Substitutions in a minibinder against an ACT domain-containing protein

The target is an ACT domain-containing protein from unclassified Candidatus Omnitrophota.

Target sequence: MITRIGRGKEISVGVINEVGALAKITSFLVNHSINIEAILGYATEEGQQAGLLFITDDNFSAIEALTEGGYHEVRENDVLIVEVENKPGSLKNISECLAGNSININYLYCTTCSEGCPAKVVLSTSNNNIAAKLLAEA

Starting binder sequence: GPELDIPYFYNVKNDIDVEVVVFDEDGNEVASKSATVTPEEAKNGYEFTLDASADDDIYTVTSYLIRNGKVKSTTSYELDADDQ

Predicted structure:
Amino acid sequence: MITRIGRGKEISVGVINEVGALAKITSFLVNHSINIEAILGYATEEGQQAGLLFITDDNFSAIEALTEGGYHEVRENDVLIVEVENKPGSLKNISECLAGNSININYLYCTTCSEGCPAKVVLSTSNNNIAAKLLAEA
Amino acid sequence: GPELDIPYFYNVKNDIDVEVVVFDEDGNEVASKSATVTPEEAKNGYEFTLDASADDDIYTVTSYLIRNGKVKSTTSYELDADDQ
């Protein structure tokens, strides 16, 4: 069950897909004492686009470190943050609500938190304003 | 005008300043509020409650994340007053 929904930001870093590119980024963040709390990695054909979408424990510091470290494709993207009860069917409810209203999910991924707090879904859709309204009413 | 509740999520290790500004359908500012938000509050979704002075159905909400007096991140979106 959805317990809360709001706006948030994720970090996007784009690179050319080659062996070790994503490992280099993650090691870079660890070396700057930045913890990755949720991540979605993607790649296309080798030699083409690859990248990471992620949430850290300090997104401001992460963006500054990556930018100063020479990563030029560093951005923040607007996302929805959907808090859900950690029980079966929570993601199904999100996906069915949006599909039933012709809203495409671009991607989603989840954060974890300390015991006793709800799970969070990082969500990007074809229309986040409408998605937020629909999910708030579900 | 309506009372608007605006949850906001952002992951940081230190306190951040957040300013929320609400605009009516004509683009006029009708409410604003600032707070210093702790990392735990930001991570769990800090809720700003504002009374908008207009009687519109749709508002534009702009949130500014501020560190050391500089705006570091901006989020802008439409809010339907009936979705509160």
């Amino acid at each position: 069950m959805i317990t809360r929904i709001g706006r948030g930001k994720e970090i996007s870093v784009g690179v050319i897909n080659e062996v070790g590119a994503l490992a280099k980024i993650t090691s870079f963040l660890v070396n700057h004492s930045i913890n990755i709390e949720a991540i979605l990695g993607y790649a296309t054909e080798e030699g083409q686009q690859a990248g990471l979408l992620f949430i850290t424990d300090d997104n401001f510091s992460a963006i500054e470190a990556l930018t100063e470290g020479g990563y030029h494709e560093v951005r923040e993207n607007d996302v929805l943050i959907v808090e859900v009860e950690n029980k079966p069917g929570s993601l199904k409810n999100i996906s069915e609500c949006l599909a039933g209203n012709s809203i495409n999910i671009n991607y989603l991924y989840c954060t974890t938190c300390s015991e006793g707090c709800p799970a969070k879904v990082v969500l990007s859709t074809s229309n986040n304003n409408i998605a937020a309204k629909l999910l708030a009413e579900a | 005008g309506p009372e608007l509740d605006i949850p906001y999520f952002y992951n940081v290790k230190n306190d951040i300043d957040v300013e929320v500004v609400v605009f009516d359908e004509d683009g006029n500012e009708v409410a604003s509020k600032s707070a210093t938000v702790t990392p735990e509050e930001a991570k769990n979704g800090y809720e700003f409650t504002l009374d908008a002075s207009a009687d519109d159905d749709i508002y534009t909400v702009t949130s500014y994340l501020i560190r050391n007096g500089k705006v570091k991140s901006t989020t802008s979106y439409e809010l339907d007053a009936d979705d509160q």

All structures here are predicted, and each binding outcome is computed from them rather than measured.

1. With D15→P, predicted affinity stays about level. Neither residue holds a steady target contact from this binder loop, which may be why a rigid proline is tolerated. The starting design remains the parent sequence.

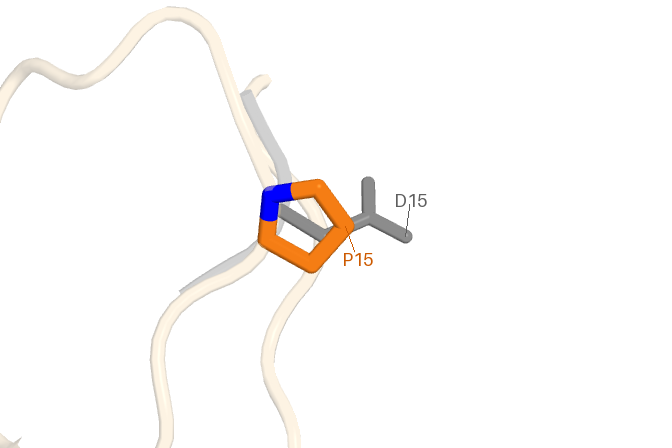
Binder D15→P, with the old side chain gray and the new one orange; target residues, blue in close-ups, are too distant to appear here. Only one of the repeated predictions is pictured each time, with dashes for its possible hydrogen bonds; a bond that most other predictions lack is treated as absent in the text.

2. S63→D raises predicted affinity. The serine, in binder strand 5, has no steady partner, whereas aspartate forms a salt bridge with target K9. Binder P7 also gains a backbone hydrogen bond to target R7, so the benefit may extend beyond the charge pair. D63 is carried forward.

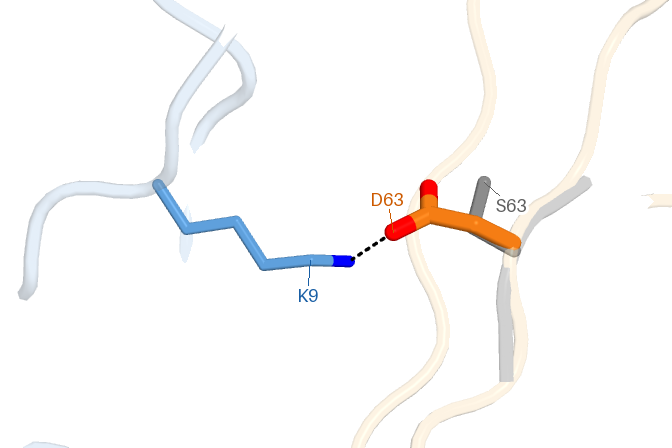
Binder S63→D beside target K9, with the old binder laid onto the new pose.

3. Predicted affinity falls sharply with F9→K + D63→Y. In the parent sequence, loop residue F9 lies against target R4, I5, G6 and I81, and binder D63 pairs with target K9. The variant cannot be placed reliably. A positive charge near target arginines could be responsible, as could replacing the aspartate with a bulky ring.

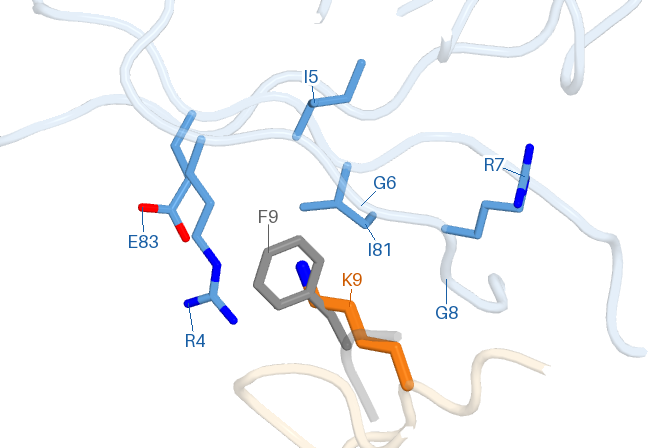
Binder F9→K among target residues including R4, G6, R7 and I81.

4. F9→T + L65→Y leaves predicted affinity about the same. Threonine gives up the ring's packing but keeps the backbone hydrogen bond to target R7 and adds another to that residue's backbone. In strand 5, tyrosine still meets target F60 but loses leucine's contact with target K9. The pose shifts, and the ring at binder position 9 appears dispensable in this combination. Neither substitution is kept.

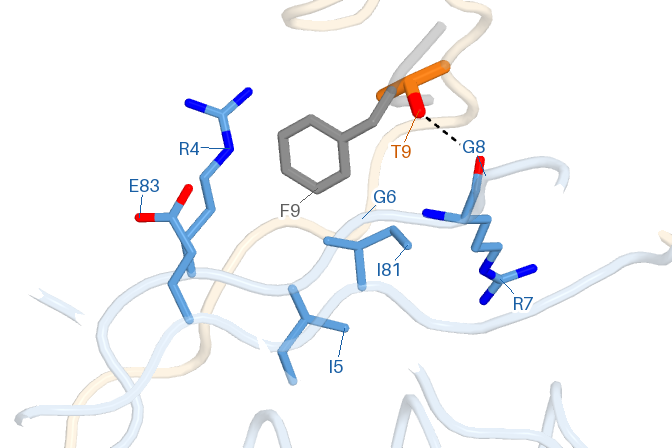
Binder F9→T with target R4 through G8, I81 and E83.

5. Predicted affinity changes little with N11→T + L65→A + Y77→F. The loop threonine preserves a backbone hydrogen bond to target N59, and alanine still reaches target F60. In strand 6, phenylalanine only grazes target N129, where tyrosine rested against target R7, D78 and N129. The surviving contacts may be enough to hold the interface. The parent sequence stands.

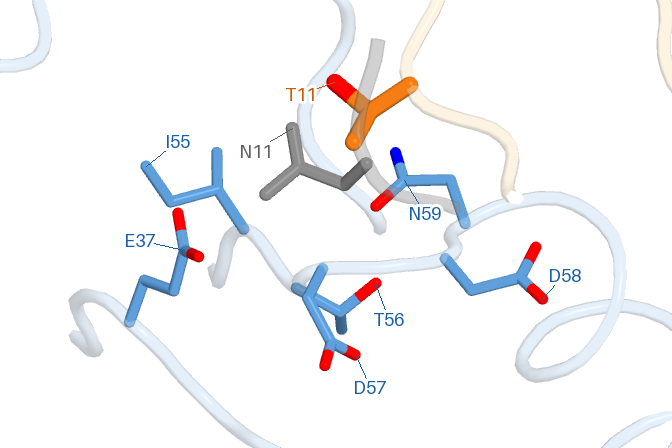
Binder N11→T with target E37 and I55 through N59.

6. With D63→N + S73→P, predicted affinity falls. The salt bridge to target K9 and the serine's hydrogen bond to target E76 both disappear, and the binder shifts. Proline lacks a backbone NH and may also disturb strand 6, although the two substitutions cannot be judged separately.

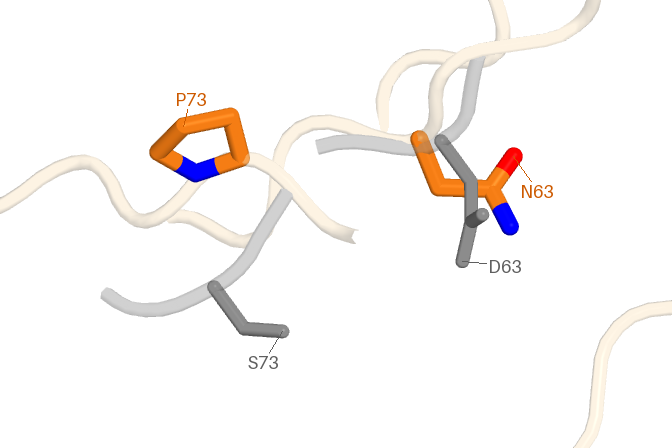
Binder S73→P + D63→N, with the old binder laid onto the new pose and no target residue near enough to draw.

7. S73→N + Y77→E brings a large fall in predicted affinity. No dependable binding arrangement emerges, so any explanation rests on the old contacts. Asparagine may fit poorly where serine hydrogen-bonds to target E76, and glutamate puts a negative charge where the tyrosine lay against acidic target D78.

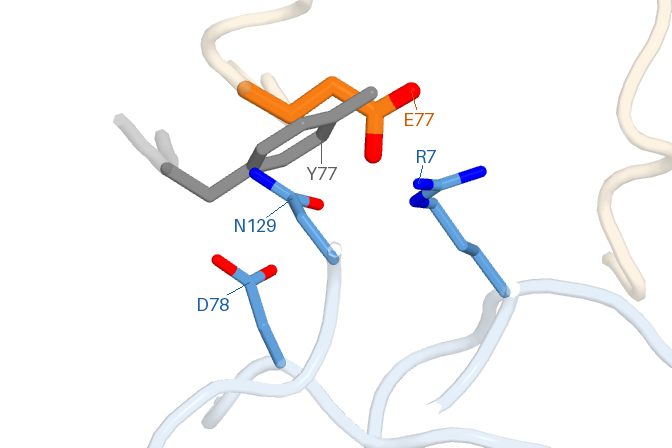
Binder Y77→E with target R7, D78 and N129.

8. Predicted affinity rises with R67→K + K72→F + L79→I. In binder strand 6, F72 trades lysine's salt bridge with target E64 for packing across F60, I63 and E64 of the target helix. Binder K67 keeps the contact with target F60, while binder I79 only brushes target N129, which leucine packed against. An aromatic ring over the helix's hydrophobic patch is a plausible source of the gain, but no variant isolates it. All three substitutions enter the parent sequence.

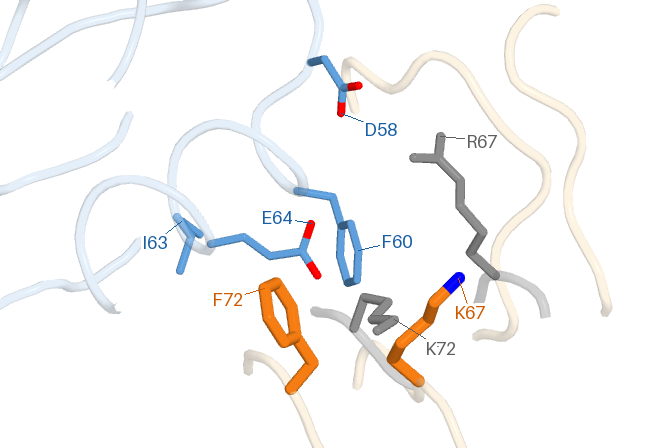
Binder K72→F + R67→K with target D58, F60, I63 and E64.

9. For K67→L + S73→Y, predicted affinity falls steeply. The parent sequence uses K67 to contact target F60 and S73 to hydrogen-bond with target E76, and the variant has no trustworthy placement. Tyrosine may be too large for the serine's site, though the leucine could also contribute.

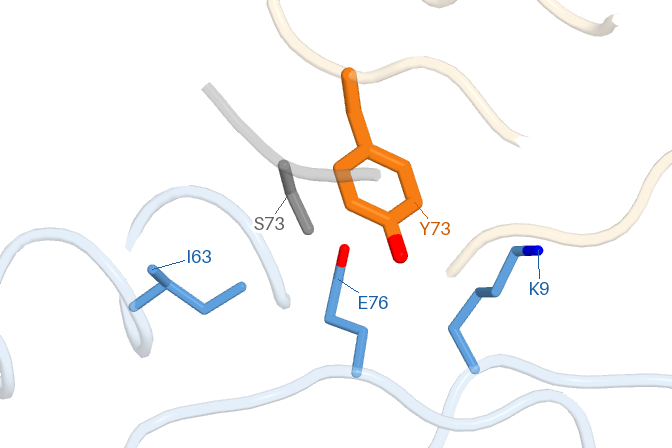
Binder S73→Y with target K9, I63 and E76.

10. Y8→A makes predicted affinity fall sharply. The tyrosine, in binder strand 1, rests against target K9, whereas alanine holds no steady contact. Aromatic rings pack well along lysine side chains, and this single substitution suggests that the ring matters, either directly or by supporting the adjoining binder loop.

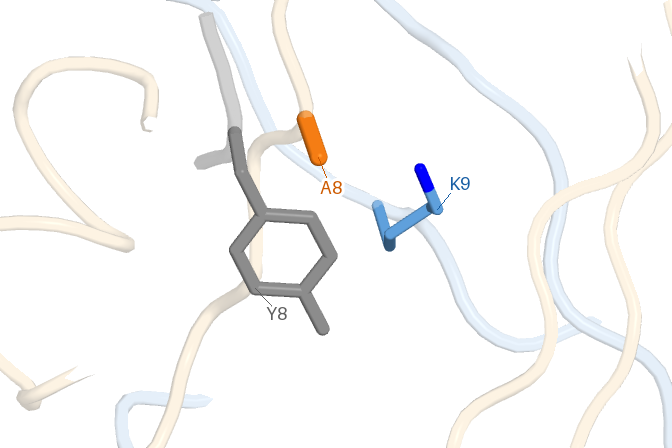
Binder Y8→A beside target K9.

11. Predicted affinity falls a long way with F9→L + F72→V + T75→Y. Beforehand, these binder positions contact target R7, the target helix around F60, and target K9 and N77, respectively. Afterward, the binder's placement is uncertain. Valine may be too short to cover the helix, or tyrosine may crowd target K9, but the effects cannot be separated.

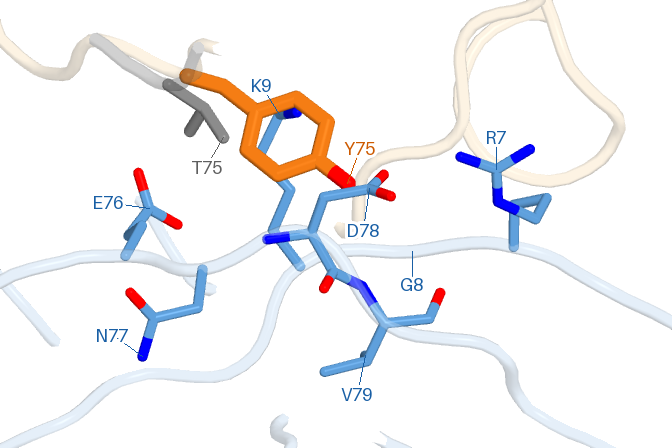
Binder T75→Y near target K9, E76 and N77, with the variant laid onto the earlier design's pose.

12. With K13→Y + K67→R, predicted affinity falls heavily, and the complex is not modelled reliably. Binder loop residue K13 had lain against target D57 and D58, forming a salt bridge with D57 that tyrosine cannot make. Because arginine at binder position 67 contacted target F60 in earlier parent sequences, the loss of K13 is the likelier cause.

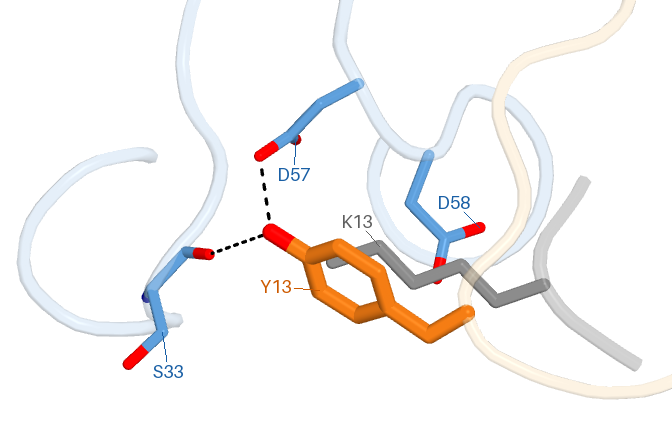
Binder K13→Y with target S33, D57 and D58.

13. T74→E + I79→L raises predicted affinity. Both binder positions lie in strand 6 and, before and after, only skim the target, at E76 and N129 respectively. The one new feature is a like-charge approach of binder D63 to target D78, so the contacts do not explain the gain. The parent sequence takes E74 and regains its original L79.

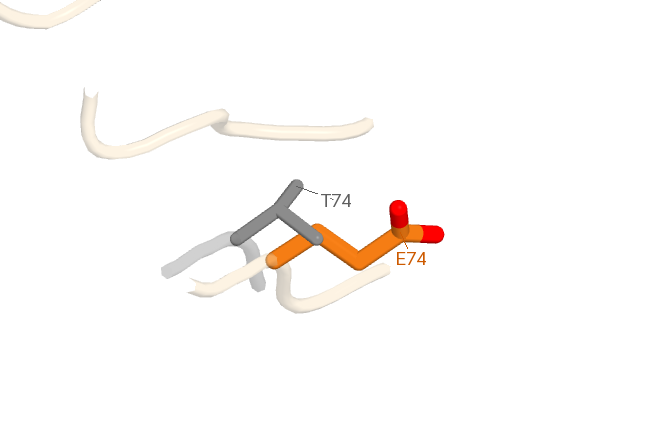
Binder T74→E, with no target residue close enough to draw.

14. Predicted affinity falls sharply with S73→R. Arginine replaces the serine's hydrogen bond with a salt bridge to target E76 and also reaches target I63. Meanwhile, binder Y8 and D63 both lose hold of target K9. The long side chain seems to make its own contacts at its neighbors' expense, consistent with the falls in the other variants that replace this serine.

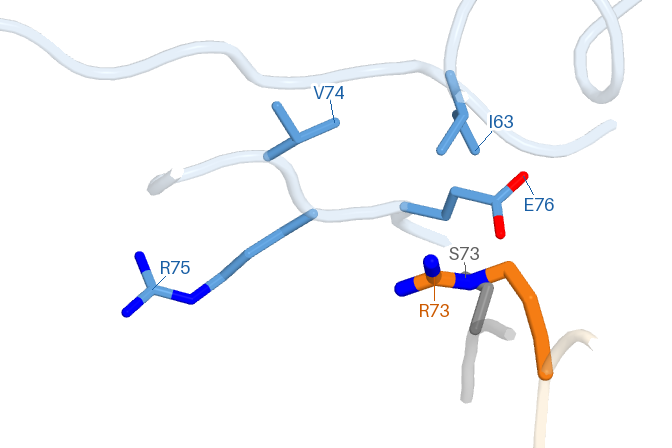
Binder S73→R with target I63, V74, R75 and E76.

15. With N14→R, predicted affinity rises. The loop asparagine has no steady partner, but arginine lies against target F60, hydrogen-bonds to target S61 and forms a salt bridge with target E64. Binder V12 and I16 also settle onto target F60. A long aliphatic stem with a charged tip appears well suited to this partly hydrophobic, partly acidic helix. R14 is carried forward.

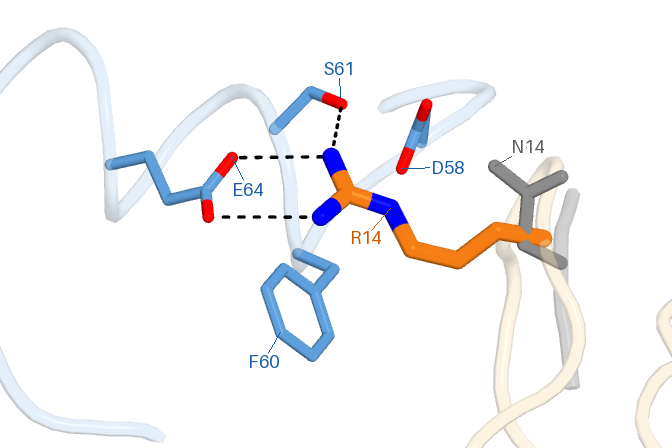
Binder N14→R with target D58, F60, S61 and E64.

16. Y8→W + K13→Y produces a steep fall in predicted affinity. Tryptophan scarcely reaches target K9, against which the old ring packed. Binder Y13 still contacts target D57 and D58, but a hydrogen bond replaces the salt bridge. Binder L65 also leaves target F60, and binder T75 loses its hydrogen bond to target K9. Both variants with Y13 fare badly, suggesting that the charge matters, though neither tests it alone.

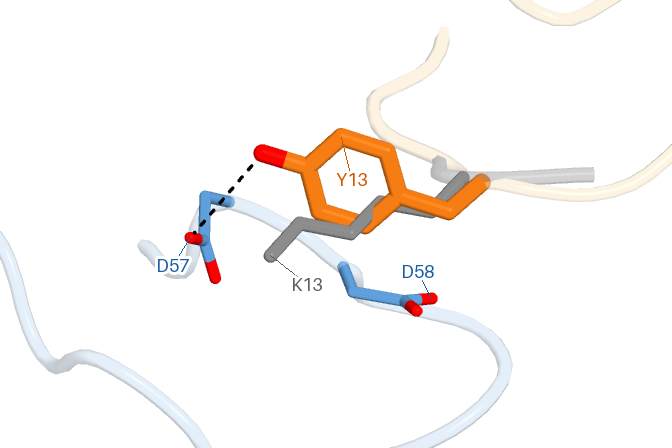
Binder K13→Y with target D57 and D58.

17. Predicted affinity falls with Y10→G. This binder loop tyrosine spans target K9, N59, F60 and E76, hydrogen-bonding to E76 and the F60 backbone. Glycine retains only a glancing contact with target K9 and probably loosens the loop. New hydrogen bonds from binder F9 and N11 to target K9 apparently do not compensate.

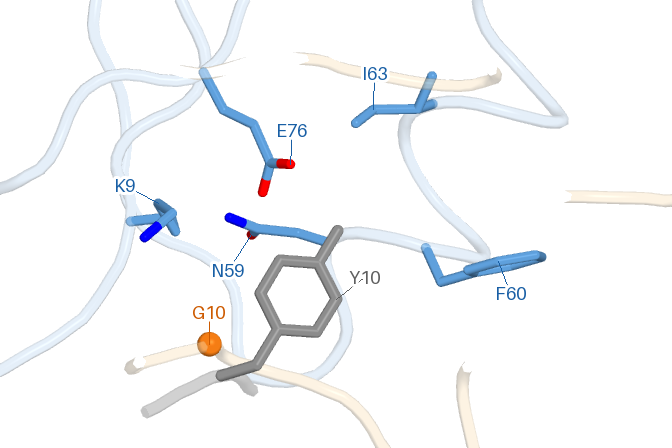
Binder Y10→G with target K9, N59, F60, I63 and E76.

18. D63→S leaves predicted affinity about unchanged. The salt bridge to target K9 disappears, and serine makes no steady contact. The aspartate that helped in variant 2 now seems dispensable, perhaps because contacts acquired since then hold the binder in place. The parent sequence keeps D63.

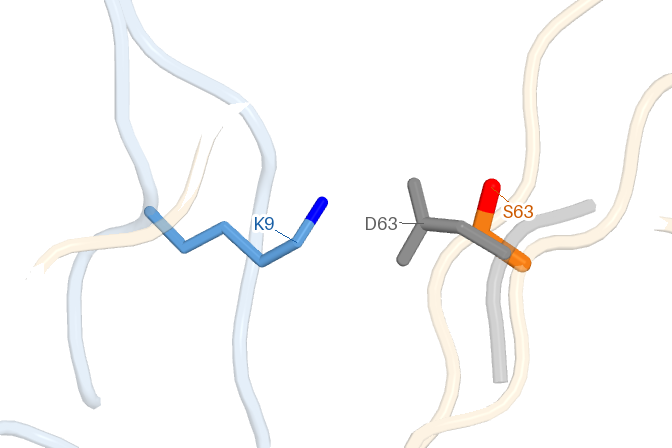
Binder D63→S beside target K9.

The best design is variant 15, with predicted affinity far above that of the starting binder. It carries N14→R + S63→D + R67→K + K72→F + T74→E, and its interface is predicted with confidence.

Final binder sequence: GPELDIPYFYNVKRDIDVEVVVFDEDGNEVASKSATVTPEEAKNGYEFTLDASADDDIYTVTDYLIKNGKVFSETSYELDADDQ

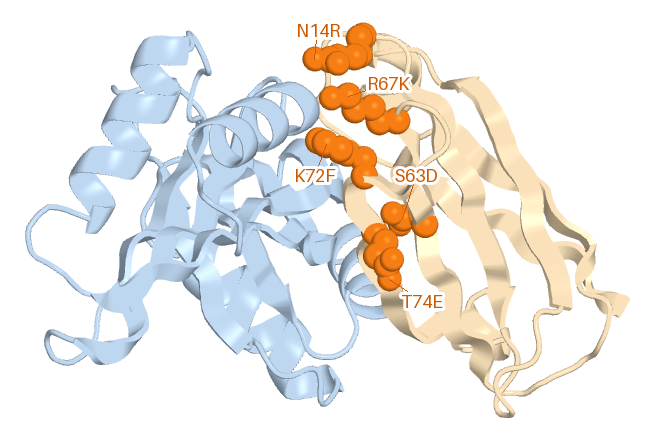
The whole final complex, with the target pale blue, the binder pale orange and side chains that differ from the start as orange spheres.

The predictions favor a binder that surrounds target F60 with aromatic and aliphatic groups and offers positive charges to the acidic residues nearby. Binder Y10, V12, I16, L65 and F72 supply the packing, while R14 and K67 lie against target F60 and pair with target E64. Lysine at binder position 13 pairs with target D57. Along the target strands, the predictions favor binder Y8 against target K9, with binder Y10 and a small, polar S73 hydrogen-bonding to target E76.

Single substitutions support binder Y8, Y10, R14 and S73, whereas the case for K13, F72 and E74 rests on combined changes. Aspartate at binder position 63 helps early but is optional in the final design, and positions 9, 11, 15, 65 and 77 each tolerate a substitution in at least one setting. The predictions argue against stripping the rings from binder positions 8 and 10, putting a bulky residue at 73 even when it adds a salt bridge, and probably against removing the positive charge at 13.